Researcher: An exposed glutamate lies among small hydrophobic residues and arginines on the strands of our target, 3-hydroxyacyl-CoA dehydrogenase from Kytococcus.

The target sequence is: MRAQQGAAEIGFFDRQPTSTADLSPALPWAAHLSRSIIEVMEGSRDPQQLTRWVAPDILTRLARRNALSRRFGTATGATGVRTVRACHVRDGIVEVTAVVVIRNQVRALALRLEGLDGRWLLTVLEVG

The starting minibinder, 63 residues long, is: MEEEEERERSERYDEKGVERALRFVYRFVKDPDGKRHMLEPLFEYFDESFIKRLIKKAEAEKR

Computed backbone of the complex, before any changes:
């Protein structure tokens, strides 16, 4: 049985950059996160589910968008991720472009993922 | 802050949002092949001439 010692050491210190080699594959994660983000924006997902995965300022922006959508979100329509592309620009840093549909409107997303404390954290989100 | 002048354009898609996403790519993805890879889906899902204009604009501004 393998030891799990690394997690305990990380928990003792400030958040630490994590190398790409020590992280899950970025592209599948980016696709999952993009879907979660657009569901929040559309009003169908609780923004608090993203607390561990997005920077606080992004979470605040998404929560505001979510509240507006819940108030005015009577429109029906497809919501989903159409395609995602990722580029590893440095160790532990990935830039992502996603094309998504939110309530039948095609939108582009740009994301930056940074490896911190053993996970990909969303540190930049550009949406219209 | 409502009756936006951009209402005419937003009826097709959020052009300002697409522009912000594309400029982000140009700002942070330095490799030309990486840029092409990241932007290819935009040509599939948005008007080609619109995307080309945004690319030209972003290239002019990267200085």
């Amino acid at each position: 049985m393998r030891a799990q010692q690394g997690a305990a050491e990380i928990g003792f210190f400030d958040r630490q950059p994590t190398s790409t080699a020590d992280l899950s594959p970025a592209l599948p994660w980016a696709a999952h996160l993009s879907r979660s983000i657009i569901e929040v924006m559309e009003g169908s997902r609780d923004p608090q589910q993203l607390t561990r995965w997005v920077a606080p300022d992004i979470l605040t922006r998404l929560a505001r968008r979510n509240a507006l959508s819940r108030r005015f979100g009577t429109a029906t329509g497809a919501t989903g991720v159409r395609t995602v592309r990722a580029c590893h620009v440095r160790d532990g840093i990935v830039e992502v472009t996603a094309v998504v549909v939110i309530r039948n409107q095609v939108r582009a997303l740009a994301l930056r993922l940074e490896g911190l404390d053993g996970r990909w954290l969303l540190t930049v989100l550009e949406v219209g | 802050m409502e009756e936006e002048e951009e209402r005419e354009r937003s009826e097709r898609y959020d052009e300002k949002g697409v522009e912000r996403a594309l400029r982000f790519v140009y700002r942070f993805v330095k490799d030309p092949d990486g840029k092409r890879h990241m932007l290819e889906p935009l040509f599939e899902y948005f008007d080609e001439s619109f995307i080309k204009r945004l690319i030209k604009k972003a290239e002019a501004e990267k200085r």

How does it sit?

Modeller: Its first two helices lie against those strands, and both reach toward that glutamate, the target's Glu95. All structures and binding outcomes here come from computation, not measurement. Changes are always in the binder, and the residues they touch are the target's.

Researcher: What does E40V/Y45W do? In the second helix, Glu40 forms a salt bridge with the target's Arg85, and Tyr45 rests on Arg82 and Val99.

Modeller: It is predicted to weaken binding, and no reliable pose emerges. Valine cannot keep the salt bridge, and tryptophan may fit poorly. The start remains the running best.

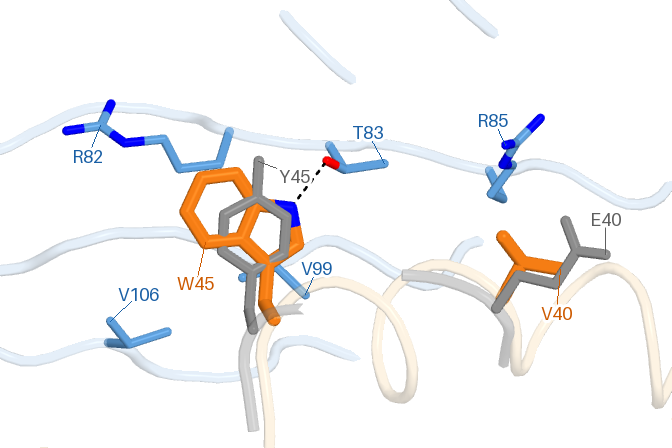
Y45W and E40V near the target's Arg82, Arg85 and Val99, with old side chains gray, new ones orange and target residues blue. The close-ups each come from a single predicted structure, whose polar contacts are dashed; the text counts only contacts that most of the models share.

Researcher: And Y13S/V29I? Tyr13, in the first helix, grazes Gln105 and Val106, while Val29, in a loop, leans on Glu95.

Modeller: Predicted binding is reduced, with the pose uncertain. Isoleucine might crowd the loop, but the two effects cannot be separated.

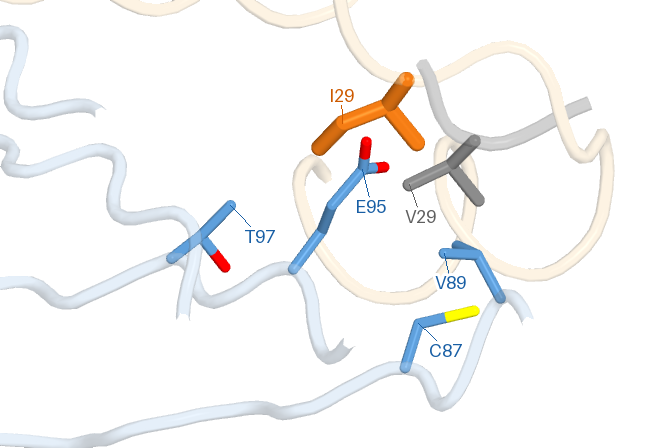
V29I beside the target's Cys87, Glu95 and Thr97.

Researcher: M38Q/L42R alters the second helix. Met38 lies across Arg85 to Cys87 and Glu95 to Thr97, with a backbone hydrogen bond to Thr97. Leu42 brushes Thr97, Val99 and Ala108.

Modeller: Predicted binding is much weaker, without a dependable pose. Polar groups probably pay a price for shedding water against this largely nonpolar patch.

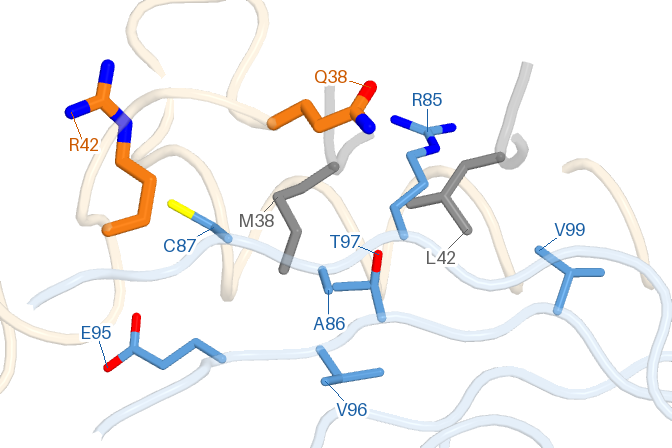
M38Q and L42R over the target's Cys87, Thr97 and Val99.

Researcher: What about R20L/Y45L? Arg20, in the first helix, hydrogen-bonds to the backbone of Val127, and Tyr45 covers Arg82 and Val99.

Modeller: The pair is predicted to impair binding severely, and the binder's placement is unclear. Leucine side chains offer neither a hydrogen bond nor an aromatic face, and both losses may matter.

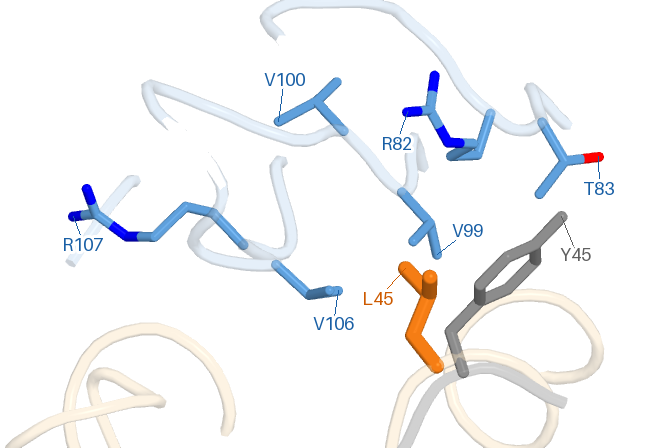
Y45L, laid onto the earlier pose, near the target's Arg82 and Val99.

Researcher: Suppose those same contacts are changed through R20H/Y45L.

Modeller: Predicted binding is weaker than the running best, though less drastically, and the pose is again unsettled. Only position 20 differs between these two designs, so histidine seems better tolerated there than leucine, perhaps because it is polar.

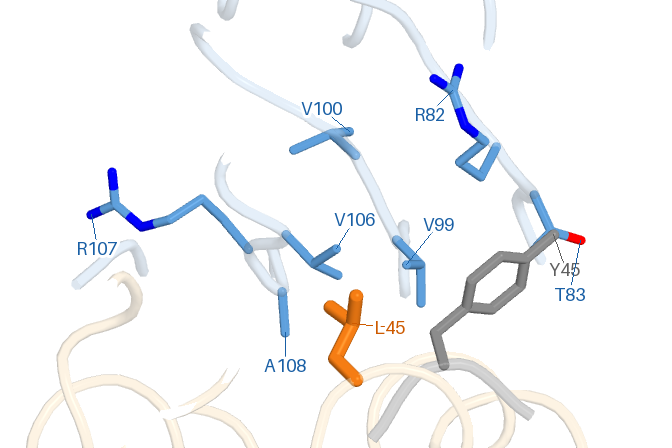
Y45L, overlaid on the earlier pose, by the target's Arg82, Thr83 and Val99.

Researcher: How does Y13E/F24Y fare? Tyr13 skims Gln105 and Val106. Phe24, also in the first helix, sits against Glu95, Ala110, Arg112, Val124 and Glu126.

Modeller: Predicted binding is essentially unchanged. Tyr24 keeps most of the packing and hydrogen-bonds to Glu95 and Arg112, while Glu13 finds no lasting partner. The binder's Asp14 and Phe28 lose their contacts, possibly cancelling the gain. The running best stays.

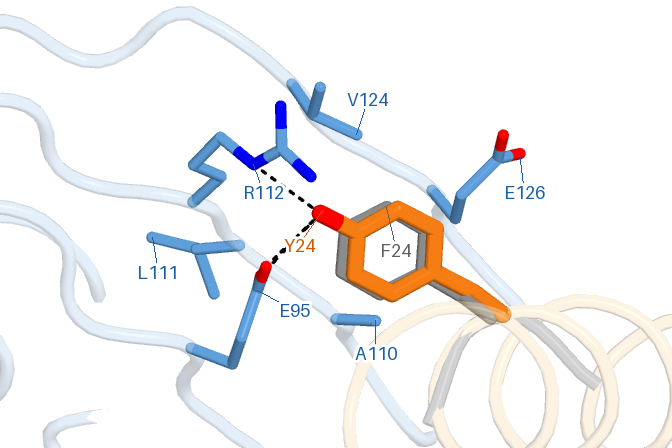
F24Y among the target's Glu95, Ala110, Arg112 and Val124.

Researcher: Take Y13R/G17Y. Tyr13 has that light contact, and Gly17, a turn along, just reaches Val127 and Gly128.

Modeller: This is predicted to diminish binding sharply, leaving no trustworthy pose. A large ring may not fit where glycine sat, and arginine could repel the target's Arg107.

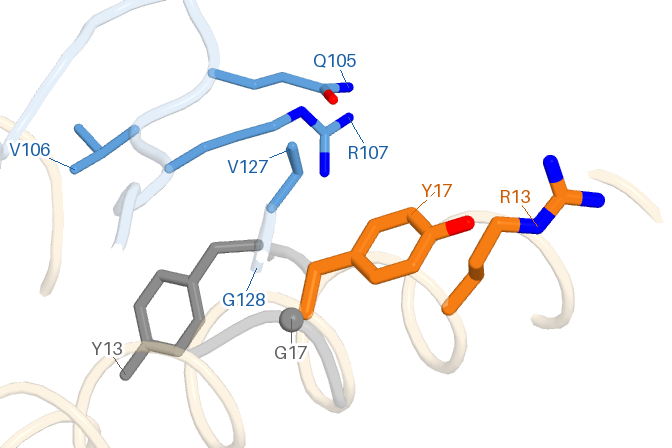
G17Y and Y13R near the target's Arg107, Val127 and Gly128.

Researcher: What of Y13W/R20W, replacing the glancing Tyr13 and the arginine that bonds to Val127?

Modeller: Predicted binding is greatly reduced, with no clear placement. Losing Arg20's reach to the target backbone is a plausible cause, as is the added bulk.

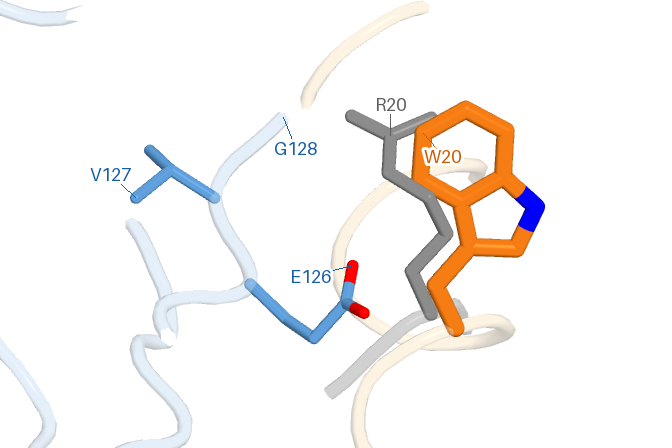
R20W, laid onto the earlier pose, beside the target's Glu126, Val127 and Gly128.

Researcher: And A21S/V29S? Ala21, in the first helix, lightly meets Ala108 to Ala110 and Glu126, and Val29 contacts Glu95.

Modeller: These serines are predicted to weaken binding, and the pose is doubtful. Their hydroxyls may lack partners where nonpolar side chains sat.

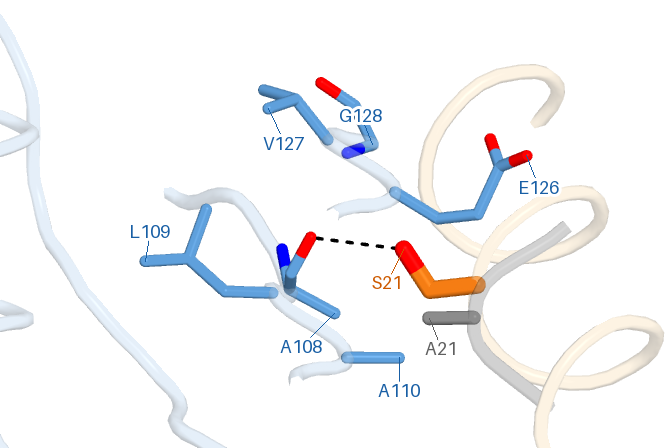
A21S facing the target's Ala108, Leu109 and Ala110.

Researcher: G17Y/F24K replaces the glycine by Val127 and the ring over Ala110 and Val124. What happens?

Modeller: Predicted binding is far weaker, and no pose is convincing. Both designs containing Tyr17 fare badly, which suggests crowding, though losing the Phe24 ring could contribute.

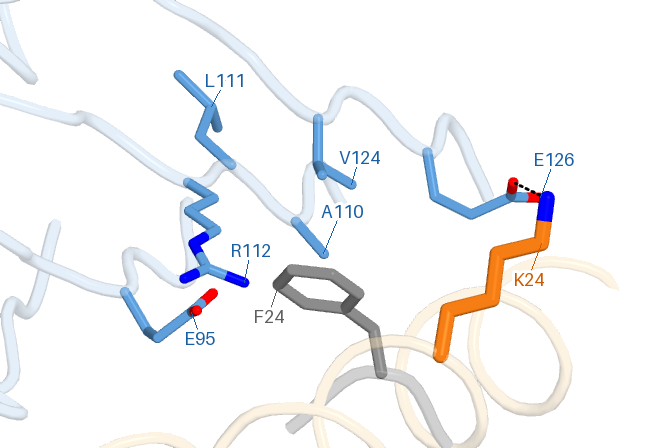
F24K near the target's Glu95, Ala110 and Val124.

Researcher: Consider M38L/F46Y. Met38 spans the strands around Cys87 and Val96, and Phe46, in a loop, lies on Val106, Arg107 and Ala108.

Modeller: Predicted binding is about the same. Leu38 reproduces methionine's contacts, as suits a similar hydrophobic residue, but Tyr46 retains only Val106. The binder's Pro41 gains Val99, while its Asp14 leaves Gly128 and its His37 loses a backbone bond to Arg85. Neither change is kept.

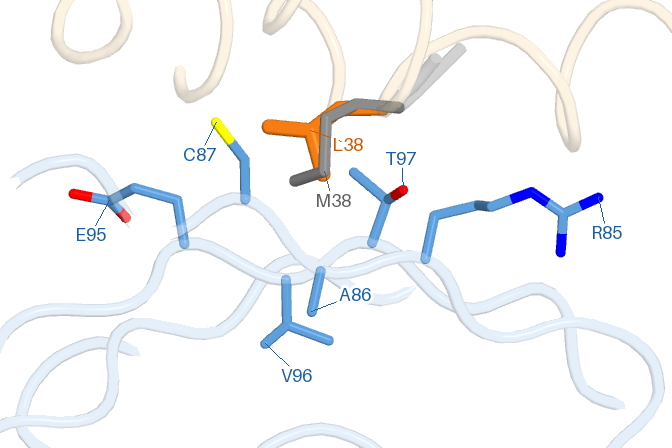
M38L against the target's Arg85, Cys87 and Thr97.

Researcher: What about D14A/M38L? Asp14, in the first helix, touches Gly128, and Met38 occupies that same patch.

Modeller: It is predicted to strengthen binding greatly, and becomes the running best. Leu38 keeps most of the packing and the backbone bond to Thr97. Ala14 grazes Gln105 and Val106, and the binder's Ser10 gains a hydrogen bond to Gln105. Alanine favors helices and removes a charge near the target's chain end, which may help the helix settle, but neither change appears alone.

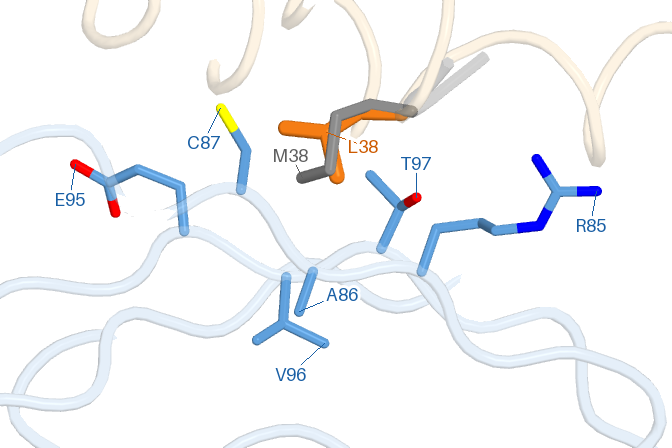
M38L over the target's Ala86, Cys87, Glu95 and Val96.

Researcher: On this background, what does Y13E/F24Y do? Tyr13 now brushes Gly128, and Phe24 touches Glu95, Ala110 to Arg112, Val124 and Glu126.

Modeller: Predicted binding is improved, so both changes join the running best. Tyr24 hydrogen-bonds to Glu95, Glu13 forms a salt bridge with Arg107, and the binder's Ser10 also bonds to Arg107. The same pair makes no difference on the starting design, so the preceding changes may position Glu13 to reach its partner.

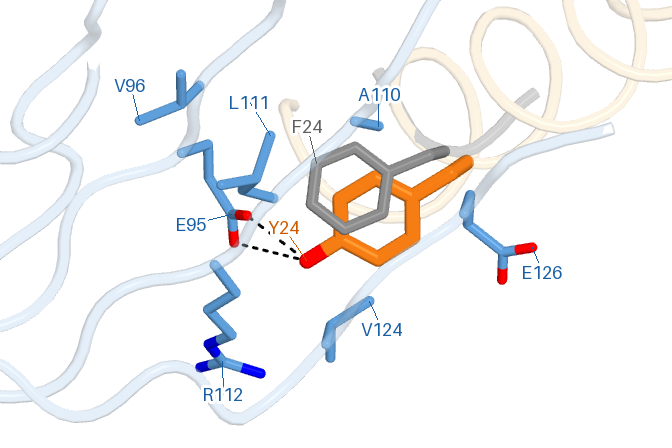
F24Y beside the target's Glu95, Ala110, Val124 and Glu126.

Researcher: And G17S/L42F? Gly17 is in faint contact with Ala108, Val127 and Gly128, and Leu42 with Val99 and Ala108.

Modeller: Predicted binding is effectively unchanged. Ser17 meets Arg107 and bonds to the Ala108 backbone, and Phe42 covers Thr97, Val99 and Ala108. However, the binder's Ser10 and Glu13 release Arg107, and its Ala14 leaves Gln105. This looks like an even trade, and is not carried forward.

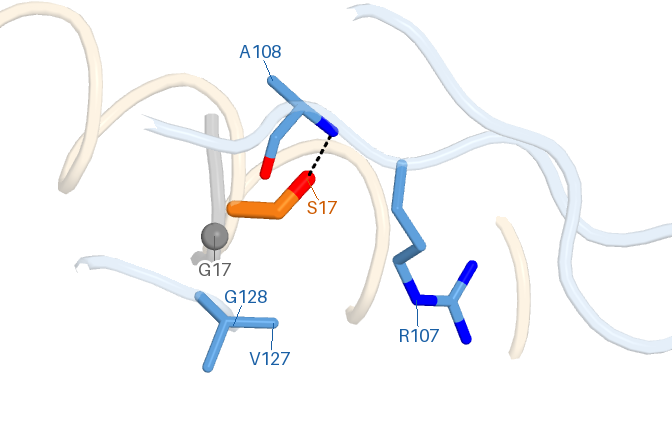
G17S near the target's Arg107 and Ala108.

Researcher: How about A21V/Y45K? Ala21 skims Ala108 to Ala110 and Glu126, and Tyr45 rests on Arg82 and Val99.

Modeller: The design is predicted to impair binding heavily. Val21 presses on Ala108 to Ala110, but the same contacts of the binder's Ser10, Glu13 and Ala14 vanish. Lys45 keeps only Val99. Valine may displace the helix, and lysine is a poor electrostatic match for Arg82.

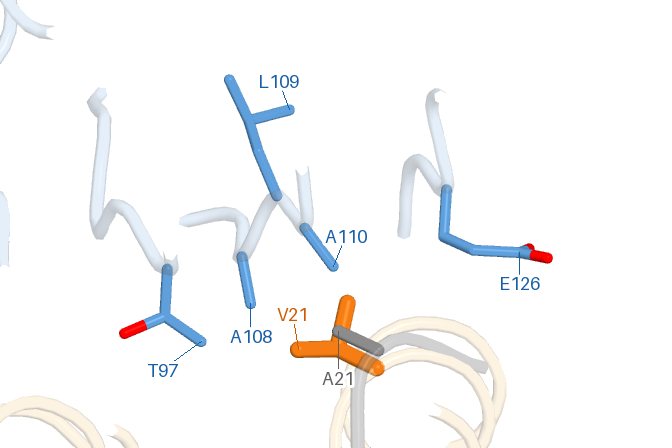
A21V against the target's Ala108, Leu109 and Ala110.

Researcher: What does Y24L/L38R give? Tyr24 bonds to Glu95 and covers Ala110 and Val124, while Leu38 spans the patch around Cys87.

Modeller: Much weaker predicted binding, with no settled pose. Leucine cannot supply the hydroxyl, and arginine would probably bury a charge beside the target's Arg85.

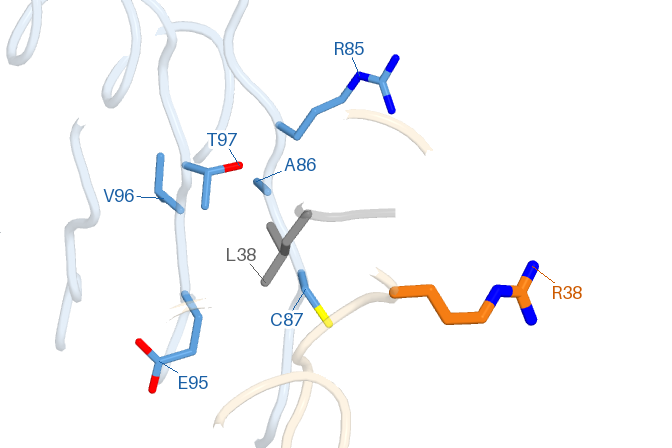
L38R, laid onto the earlier pose, by the target's Arg85, Cys87 and Glu95.

Researcher: And S10Q/K57E? Ser10 hydrogen-bonds to Gln105 and Arg107, whereas Lys57, in the third helix, has no persistent target contact.

Modeller: Predicted binding holds steady, so the running best stands. Gln10 keeps only the Arg107 bond, and Glu57 stays off the interface. Position 10 apparently accepts either polar side chain.

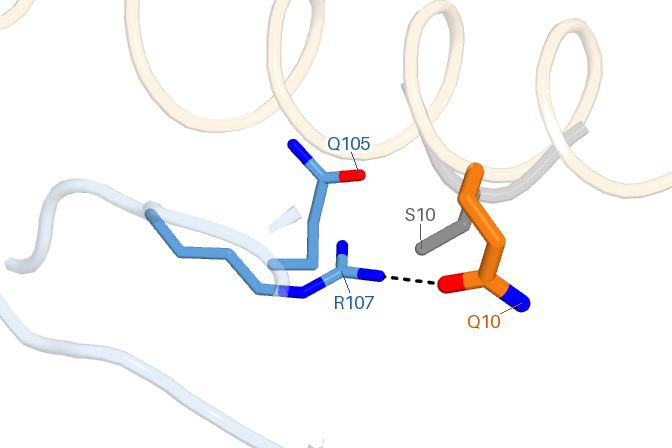
S10Q beside the target's Gln105 and Arg107.

Researcher: What of Y24W/L42Q? Tyr24 bonds to Glu95, and Leu42 lightly touches Val99 and Ala108.

Modeller: Predicted binding is strongly reduced, and the pose is unresolved. Tryptophan may be too large, and glutamine may suit those nonpolar neighbors poorly.

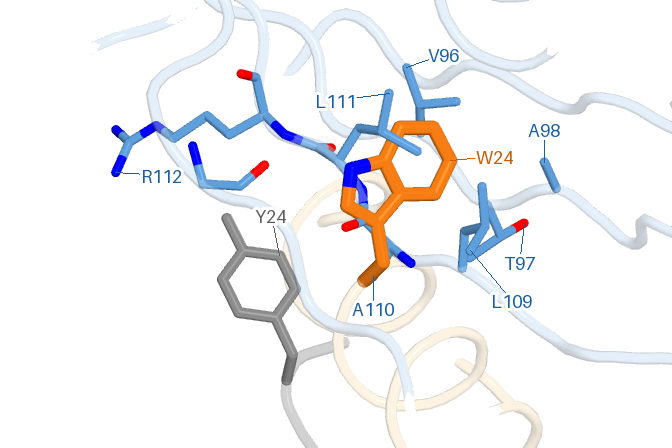
Y24W, laid onto the earlier pose, near the target's Ala110, Arg112 and Val124.

Researcher: And Y24K/F46W? Tyr24 has its Glu95 bond and surrounding packing, and Phe46 lies on Val99 and Val106 to Ala108.

Modeller: It is predicted to diminish binding. Lys24 forms a salt bridge with Glu95 and bonds to the Leu111 backbone, and Trp46 keeps phenylalanine's partners. Yet the binder loses Glu13's salt bridge, Val18's contact with Ala108 and His37's backbone bond to Arg85. Those losses may outweigh the new bonds.

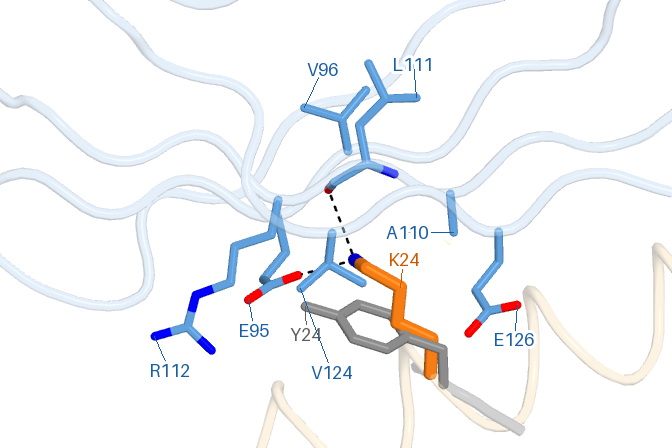
Y24K among the target's Glu95, Leu111 and Glu126.

Researcher: Which design is best overall?

Modeller: The one carrying Y13E/D14A/F24Y/M38L. Its predicted binding is far stronger than the start's, with a confidently modelled interface.

Its sequence is: MEEEEERERSEREAEKGVERALRYVYRFVKDPDGKRHLLEPLFEYFDESFIKRLIKKAEAEKR

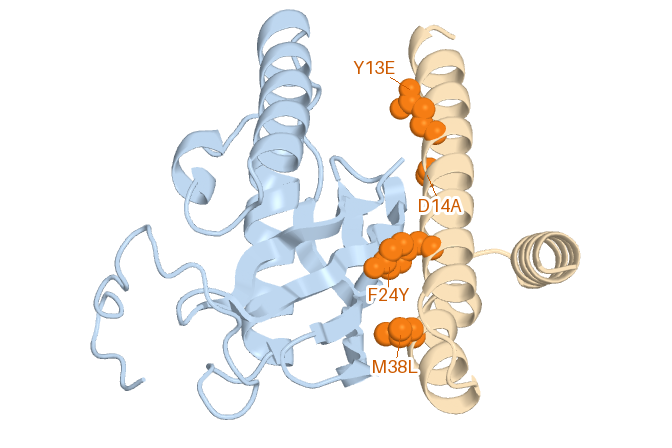
The final complex, with the target pale blue, the binder pale orange and side chains that differ from the start as orange spheres.

Researcher: So what does this target want from a binder?

Modeller: The predictions favor leucine or methionine at binder position 38, over the target's Cys87 and Val96, and tyrosine or phenylalanine at 24, over Ala110 and Val124, where tyrosine can also bond to Glu95. They favor Tyr45 against Arg82 and Val99, Phe46 by Val106 to Ala108, and a hydrophobic residue at 42. Around that core, the best design pairs its Glu40 and His37 with the target's Arg85, and its Glu13 and a polar residue at 10 with Arg107. It also retains Arg20 and Val29, and keeps 14, 17 and 21 small.

Since the changes come in pairs, individual causes remain inferences. Still, the predictions argue against bulk at 17 or 21, polar or charged residues at 38 and 42, giving up the six-membered ring at 24, and positive charges facing the target's arginines.